# Mutational analysis of a minibinder against YdaF

The target was the putative ribosomal N-acetyltransferase YdaF from *Streptomyces*.

Target sequence: MAGSHHDKHVLPELRTAVSTLTLCLLTAEQADEYYALIDRNREHLTQHGDYQALAASDYETAHAELLNDPSPSLRCGVLLHSALIGRVDLVAVNPPKYGLGYWLDREATGHGYATAACRALIEYGATVLGATDVFAGVTHGNGKSDAVLTRLGFQVAEVFGTYTRYHRALVASPCAYPA

Starting binder sequence: SAREIFDEFFDWMRKQLGGAFLTADQQVELFREYARENHPELSEEEIDELAAEFRELLKTYAIYPNNV

Structure prediction before any mutation:
């Protein structure tokens, strides 16, 4: 092999609590399916005002996104019966503190899939990446996403004018270090 | 006020960049450019002070849109 590669391995296909639901790295190999997912969800993506740039993607833009290596962040596709139904990201904003992002196909919402996908990725972050804290946010009015974060054990960290920030500690923080 | 400017920026960022992977450093630099363009009454020194406060805000928290 020419040159050494980083020890970046393709994230193994991660199992979730839902036997037919798994996660894989989302790469340019999935560009056609990813674009189709965006294209059929443009209104769903923007229904609360977020995701304007993603929802405006044409094929070339979507493909180019997937060609960019997101390392050290994880960009994952959510697979139901091996079909791409969404995306979940673990974003390395300030390791060991990470951000969580997710969205699902409109037709796939309401089945606990977002919760199952996020739980699996957060567990991976804690055990493999040493993540200690995860943050996420929800634009006001998106009660379904508030519920996902609540079921995942997040608590409200701060309420802004249009947006609520959530936080979860993944490991018991030693708040009683010698004072 | 600093809080109002930060709220404006977070809202703008969520709308423009949802799904983008930005580090804290990248967010601070984007904030500086946002402030220059949208608050021309601010001097570079004032923008530097706001950016330092913004960086402190990001040390403990990160902002991401989520949608189902």
């Amino acid at each position: 092999m020419a040159g050494s590669h980083h020890d970046k391995h393709v994230l193994p296909e991660l199992r979730t609590a839902v036997s037919t639901l798994t996660l894989c790295l989302l790469t340019a190999e999935q560009a056609d399916e990813y674009y189709a997912l965006i294209d059929r969800n443009r209104e769903h993506l923007t229904q609360h005002g977020d995701y304007q740039a993603l929802a405006a993607s044409d094929y070339e833009t979507a493909h180019a996104e997937l060609l960019n290596d997101p390392s050290p962040s994880l960009r994952c596709g959510v697979l139901l019966h091996s079909a791409l139904i969404g995306r979940v990201d673990l974003v390395a904003v300030n390791p060991p503190k990470y951000g969580l992002g997710y969205w699902l196909d409109r037709e796939a919402t309401g089945h606990g899939y977002a919760t199952a996908a996020c739980r699996a990725l957060i567990e991976y972050g804690a055990t493999v990446l040493g993540a200690t804290d995860v943050f996420a946010g929800v634009t006001h009015g998106n009660g379904k996403s508030d519920a996902v974060l609540t079921r995942l054990g997040f608590q409200v960290a701060e309420v802004f004018g249009t947006y609520t920030r959530y936080h979860r500690a993944l490991v018991a923080s030693p708040c009683a270090y010698p004072a | 006020s600093a809080r109002e400017i930060f709220d404006e920026f977070f809202d703008w960022m969520r709308k423009q960049l949802g799904g983008a992977f930005l580090t804290a450093d990248q967010q601070v630099e984007l904030f500086r450019e946002y402030a220059r363009e949208n608050h021309p009454e601010l001097s570079e020194e004032e923008i530097d002070e706001l950016a330092a406060e913004f960086r402190e805000l990001l040390k403990t928290y990160a902002i991401y849109p989520n949608n189902v």

All structures and mutational effects described here came from computation rather than experiment.

## 1. P65W

In simulations of the complex, the P65W candidate was predicted to bind about as favorably as the starting design, which remained the reference. The binder's loop residue Pro65 lay against target Asp50 and Tyr51, with a backbone hydrogen bond to the latter. Tryptophan retained only the Tyr51 packing, and binder Asn67 lost its bond to target Asn142, suggesting that these bonds were dispensable.

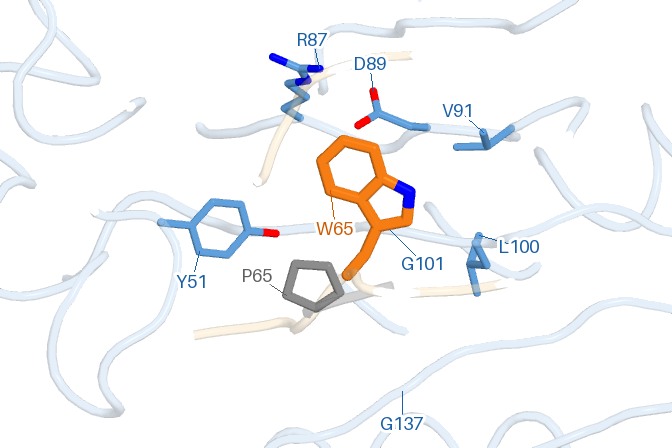
P65W near target Tyr51, Arg87 and Asp89, with the old side chain in gray, the new in orange and target residues in blue. Here and below, any dashes link polar atoms that lie close in one sampled model; the discussion ignores those that don't recur across predictions.

## 2. D7Q

When D7Q was applied, predicted binding fell. Asp7, in the binder's first helix, had rested against target Phe160, whereas the glutamine variant could not be placed confidently. The acidic side chain may have mattered, but no reliable contacts were available to show why.

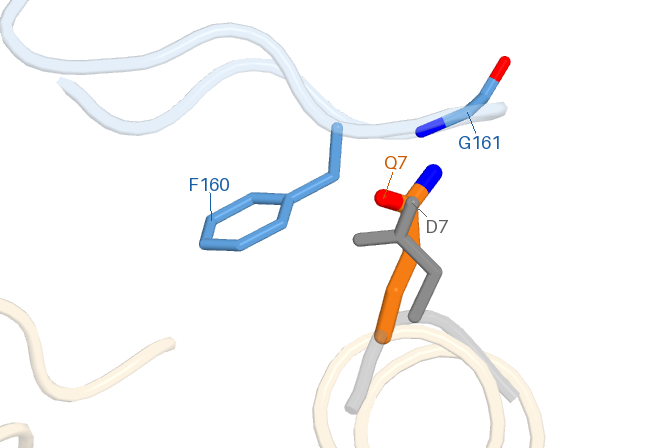
D7Q beside target Phe160 and Gly161.

## 3. N66T

Making N66T left predicted binding about level, and the reference stood. Like asparagine, threonine at this loop position contacted target Tyr102 and hydrogen-bonded to Gly137 and Asn142. It gave up target Gly101 and a bond to the Tyr102 backbone but added bonds to Ser145, plausibly an even exchange.

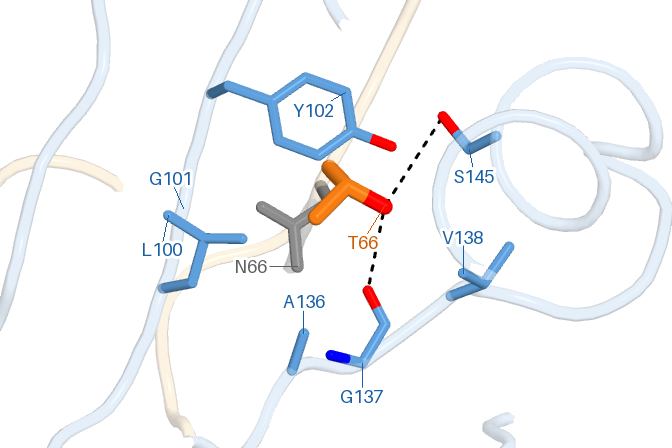
N66T among target Tyr102, Gly137 and Ser145.

## 4. P65H

The modelled P65H candidate bound about as well as the reference and was not retained. Histidine lost proline's contacts with target Asp50 and Tyr51 and only grazed Gly101 and Gly137. Together with P65W, this suggested that position 65 had no strict need for proline.

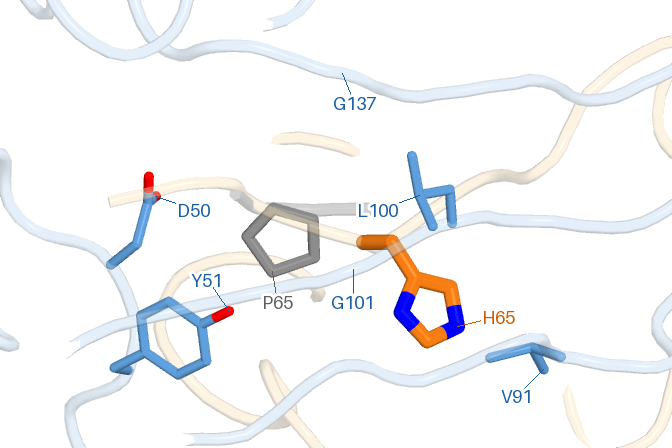
P65H with target Asp50, Tyr51, Gly101 and Gly137.

## 5. Q27G

With Q27G applied, binding was predicted to weaken. Gln27, in the binder's second helix, had only brushed target Val93, yet the mutant gave no dependable complex. So small a contact hardly explained the result; glycine's flexibility may instead have destabilized the helix.

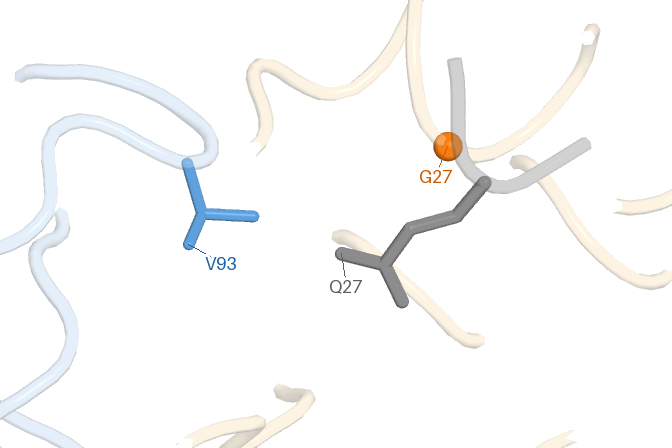
Q27G near target Val93.

## 6. Y64E

Introducing Y64E lowered predicted binding. The binder's loop residue Tyr64 had leaned on target Val91, and the glutamate variant's position on the target was uncertain. A negative charge may have been poorly suited to this partly nonpolar site.

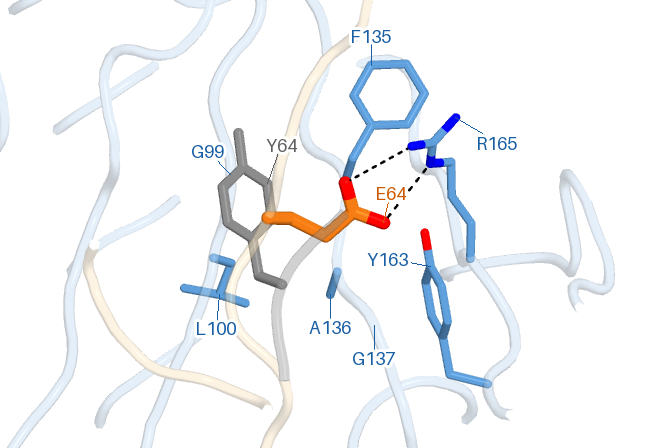
Y64E with target Leu100, Phe135, Tyr163 and Arg165.

## 7. F21L

In simulations, the F21L candidate was predicted to bind more favorably than the starting design and became the reference. Leucine at this loop position kept all of phenylalanine's target partners: Pro70, Ser73, Arg75, Asp89 and Val91. Elsewhere, binder Asn66 lost contact with target Gly101, and binder Asn67 its bond to target His44. The contacts did not explain the gain, although a smaller aliphatic side chain may have fitted more easily.

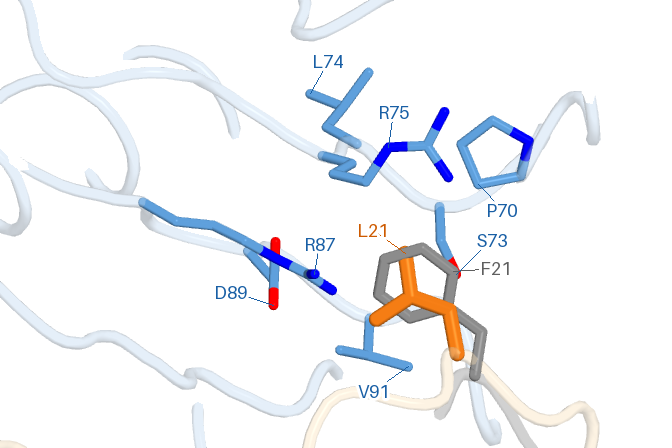
F21L among target Pro70, Ser73, Arg75, Asp89 and Val91.

## 8. N66Y

When N66Y was added to the F21L reference, predicted binding stayed flat, and the mutation was set aside. Asn66 touched the target only lightly in this background, and tyrosine likewise skimmed target Tyr51, Leu100, Gly101 and Tyr102. Binder Val68 gained backbone hydrogen bonds to target Asn142 and Ser145 without evident benefit.

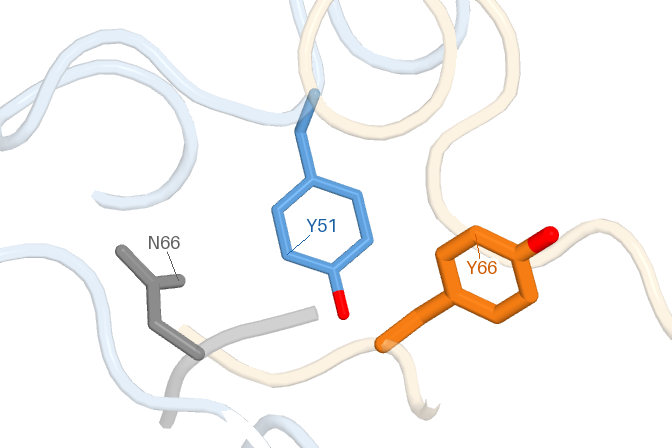
N66Y near target Tyr51, with the old binder superimposed on the new pose.

## 9. G18D

Making G18D reduced predicted binding. The binder's loop residue Gly18 lay at the fringe of target Tyr51 and Leu54, and aspartate kept only a faint contact with Leu54. The loop may have needed glycine's conformational freedom, or the charge may have been unwelcome beside a hydrophobic residue.

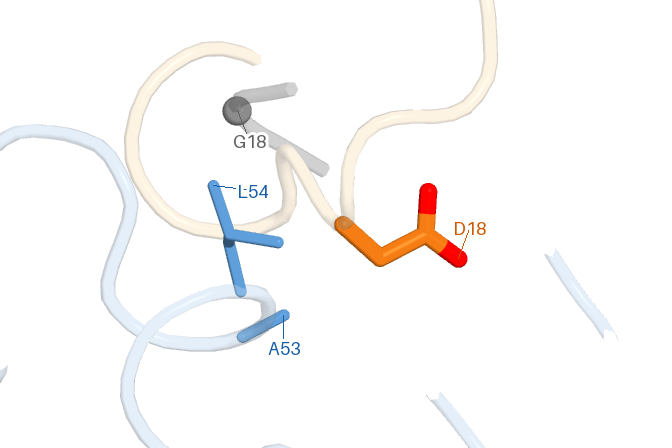
G18D near target Ala53 and Leu54, with the old binder superimposed on the new pose.

## 10. L22V

The L22V candidate was computed to bind about as favorably as the reference and was not carried forward. Both side chains made only glancing contact from this loop with target Val91 and Val93, consistent with a peripheral position that tolerated a smaller hydrophobic residue.

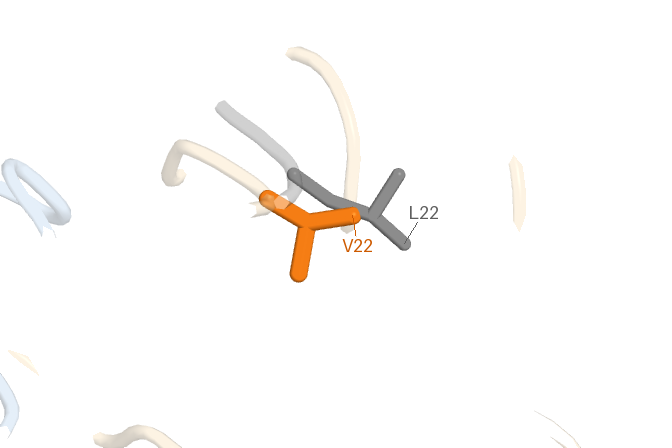
L22V, with no target residue close enough to be drawn.

## 11. L58V

When L58V was applied, predicted binding rose, and the mutation joined F21L in the reference. Leu58, in the binder's third helix, had grazed target Val93 and Asn94; valine reached only Val93. The new contacts arose in the first helix, where binder Asp7 hydrogen-bonded to the backbone of target Gly161 and binder Phe10 settled against target Phe160 and Tyr163. The benefit therefore appeared indirect, perhaps through better seating of the helices.

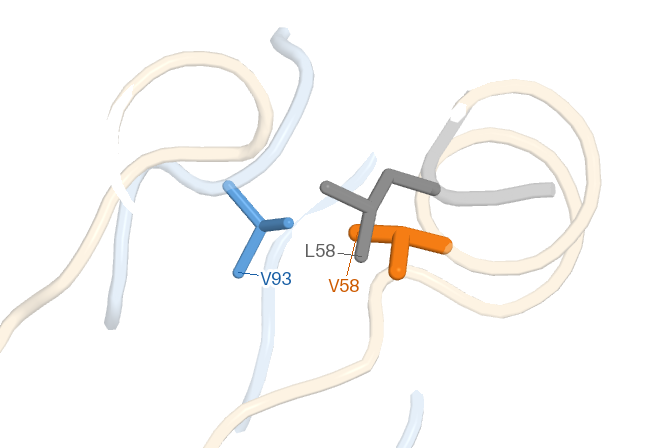
L58V beside target Val93.

## 12. G19Y

Introducing G19Y sharply lowered predicted binding. The binder's loop residue Gly19 had formed a backbone hydrogen bond to target Arg87. Tyrosine lost it while packing against target Tyr51, Leu54, Arg87 and Trp103 and bonding to Trp103. Farther away, binder Tyr61 left target Phe135, Ala157 and Glu158 for Tyr163. The ring probably disturbed the loop and the wider interface more than its added contacts could repay.

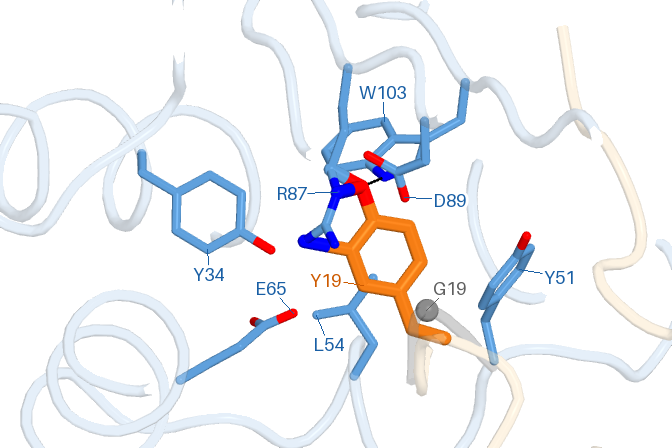
G19Y among target Tyr51, Leu54, Arg87 and Trp103.

## 13. N66Y

Modelled again, now alongside F21L and L58V, N66Y was expected to bind about as favorably as the reference and was not kept. Where asparagine had made only marginal contacts, tyrosine lay against target Tyr51, Asp89, Gly101, Tyr102 and Trp103 and hydrogen-bonded to Arg87 and Asp89. Losses may have offset this: binder Asp7, Leu21 and Tyr61 gave up interactions with target Gly161, Pro70 and Arg165, respectively.

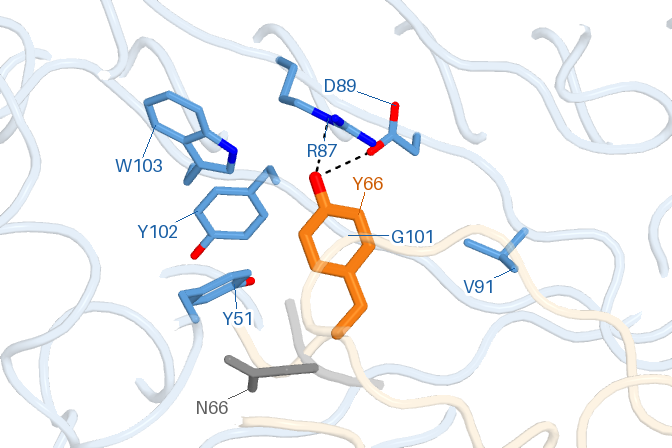
N66Y among target Tyr51, Arg87, Asp89 and Trp103.

## 14. T60Y

With T60Y applied, predicted binding declined. Thr60, in the binder's third helix, had scarcely reached target Lys97 and Phe135. Tyrosine engaged both, but the binder shifted: its Tyr61 lost target Ala157 and the bond to Arg165, and its Ala62 lost target Lys97. Accommodating the ring apparently came at its neighbors' expense.

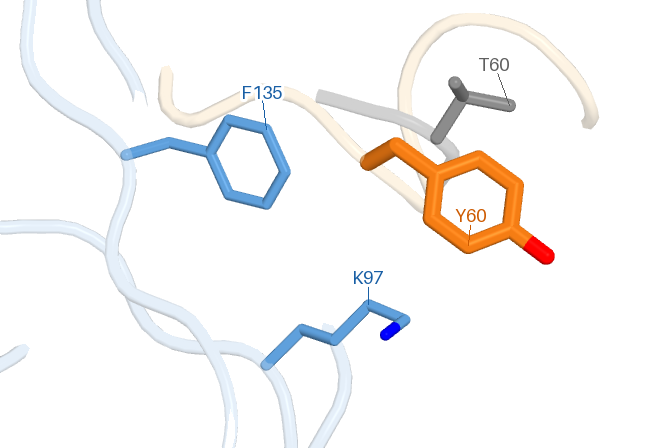
T60Y beside target Lys97 and Phe135.

## 15. Y64S

Making Y64S raised predicted binding, and the mutation entered the reference. Tyr64 had hydrogen-bonded to target Asp89 and rested on Val91, whereas serine only skimmed target Val91, Val93 and Arg165. Binder Asn66 took over both of tyrosine's interactions, and binder Asn67 gained a backbone-to-backbone bond with target Tyr102. A small, neutral residue may have let the tail settle without the charge that Y64E had introduced in an earlier background.

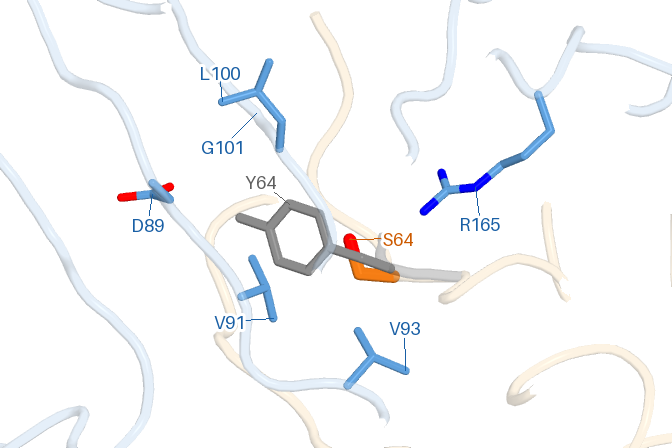
Y64S near target Asp89, Val91, Val93 and Arg165.

## 16. A62R

In simulations, the A62R candidate was predicted to bind far less favorably than the reference. The binder's loop residue Ala62 had nestled among target Val93, Lys97, Tyr98 and Phe135, its backbone bonded to Arg165. Arginine instead lay along target Val91, Gly99, Leu100, Phe135 and Ala136. The binder moved, its Ile63 losing target Arg165 and its Asn66 the bond to target Asp89. The site was probably too confined for a long, charged side chain.

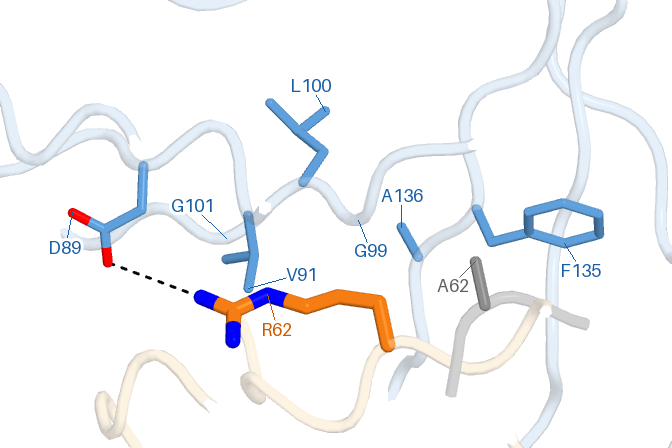
A62R near target Val91, Leu100 and Phe135, with the old binder superimposed on the new pose.

## 17. N67E

When N67E was applied, predicted binding held about steady, and the reference was unchanged. Glutamate at this tail position preserved the backbone bonds to target Tyr51 and Tyr102 and the contact with Gly137, but traded bonds to Asp50 and Thr139 for one to the Val138 backbone. Binder Arg3 also gained contacts with target Val159 and Phe160. The backbone at position 67 may have mattered more than its side chain.

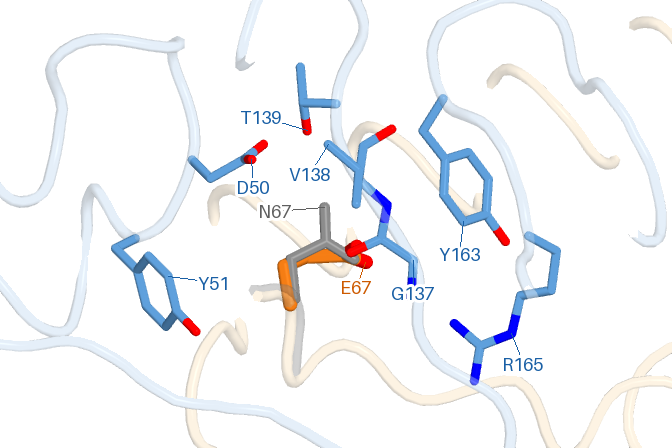
N67E among target Asp50, Tyr51, Val138 and Thr139.

## The resulting design and the target's preferences

The best design combined F21L, L58V and Y64S. It was predicted to bind far better than the starting design, with a confidently modelled interface.

Final binder sequence: SAREIFDEFFDWMRKQLGGALLTADQQVELFREYARENHPELSEEEIDELAAEFRELVKTYAISPNNV

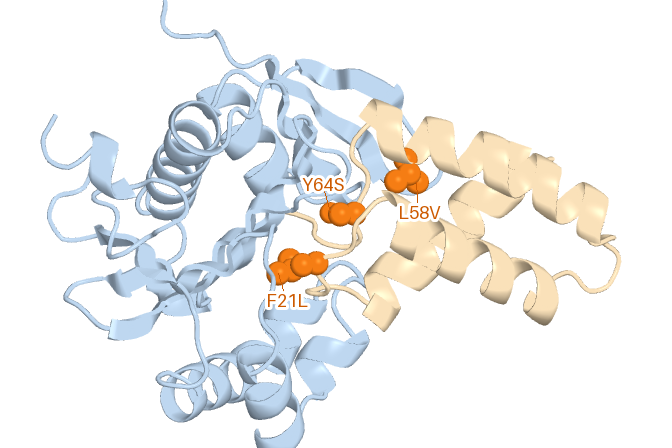
The final complex, with the target in pale blue, the binder in pale orange and the side chains changed by F21L, L58V and Y64S as orange spheres.

The modelled interface rested on three binder regions. In the first helix, Asp7 bonded to target Gly161, aromatic Phe10 met target Phe160 and Tyr163, and Arg14 formed a salt bridge with target Asp50. In the following loop, Gly19 bonded to target Arg87, and Leu21 covered the target patch around Pro70 and Val91. Toward the C-terminus, Tyr61 and Ala62 engaged target Phe135 and Arg165, Asn66 bonded to target Asp89, and the backbones of Asn67 and Val68 paired with target Tyr102 and Gly137.

Among the variants examined, the predictions favored a binder with aspartate at 7, glycine at 18 and 19, leucine at 21, valine at 58, alanine at 62 and a small, neutral serine at 64. Positions 22 and 65 to 67 tolerated the substitutions tried without gain. The predictions disfavored glycine at helical position 27, negative charge at 18 or 64, and bulky residues at 19, 60 or 62, where new local contacts came with losses elsewhere in the interface.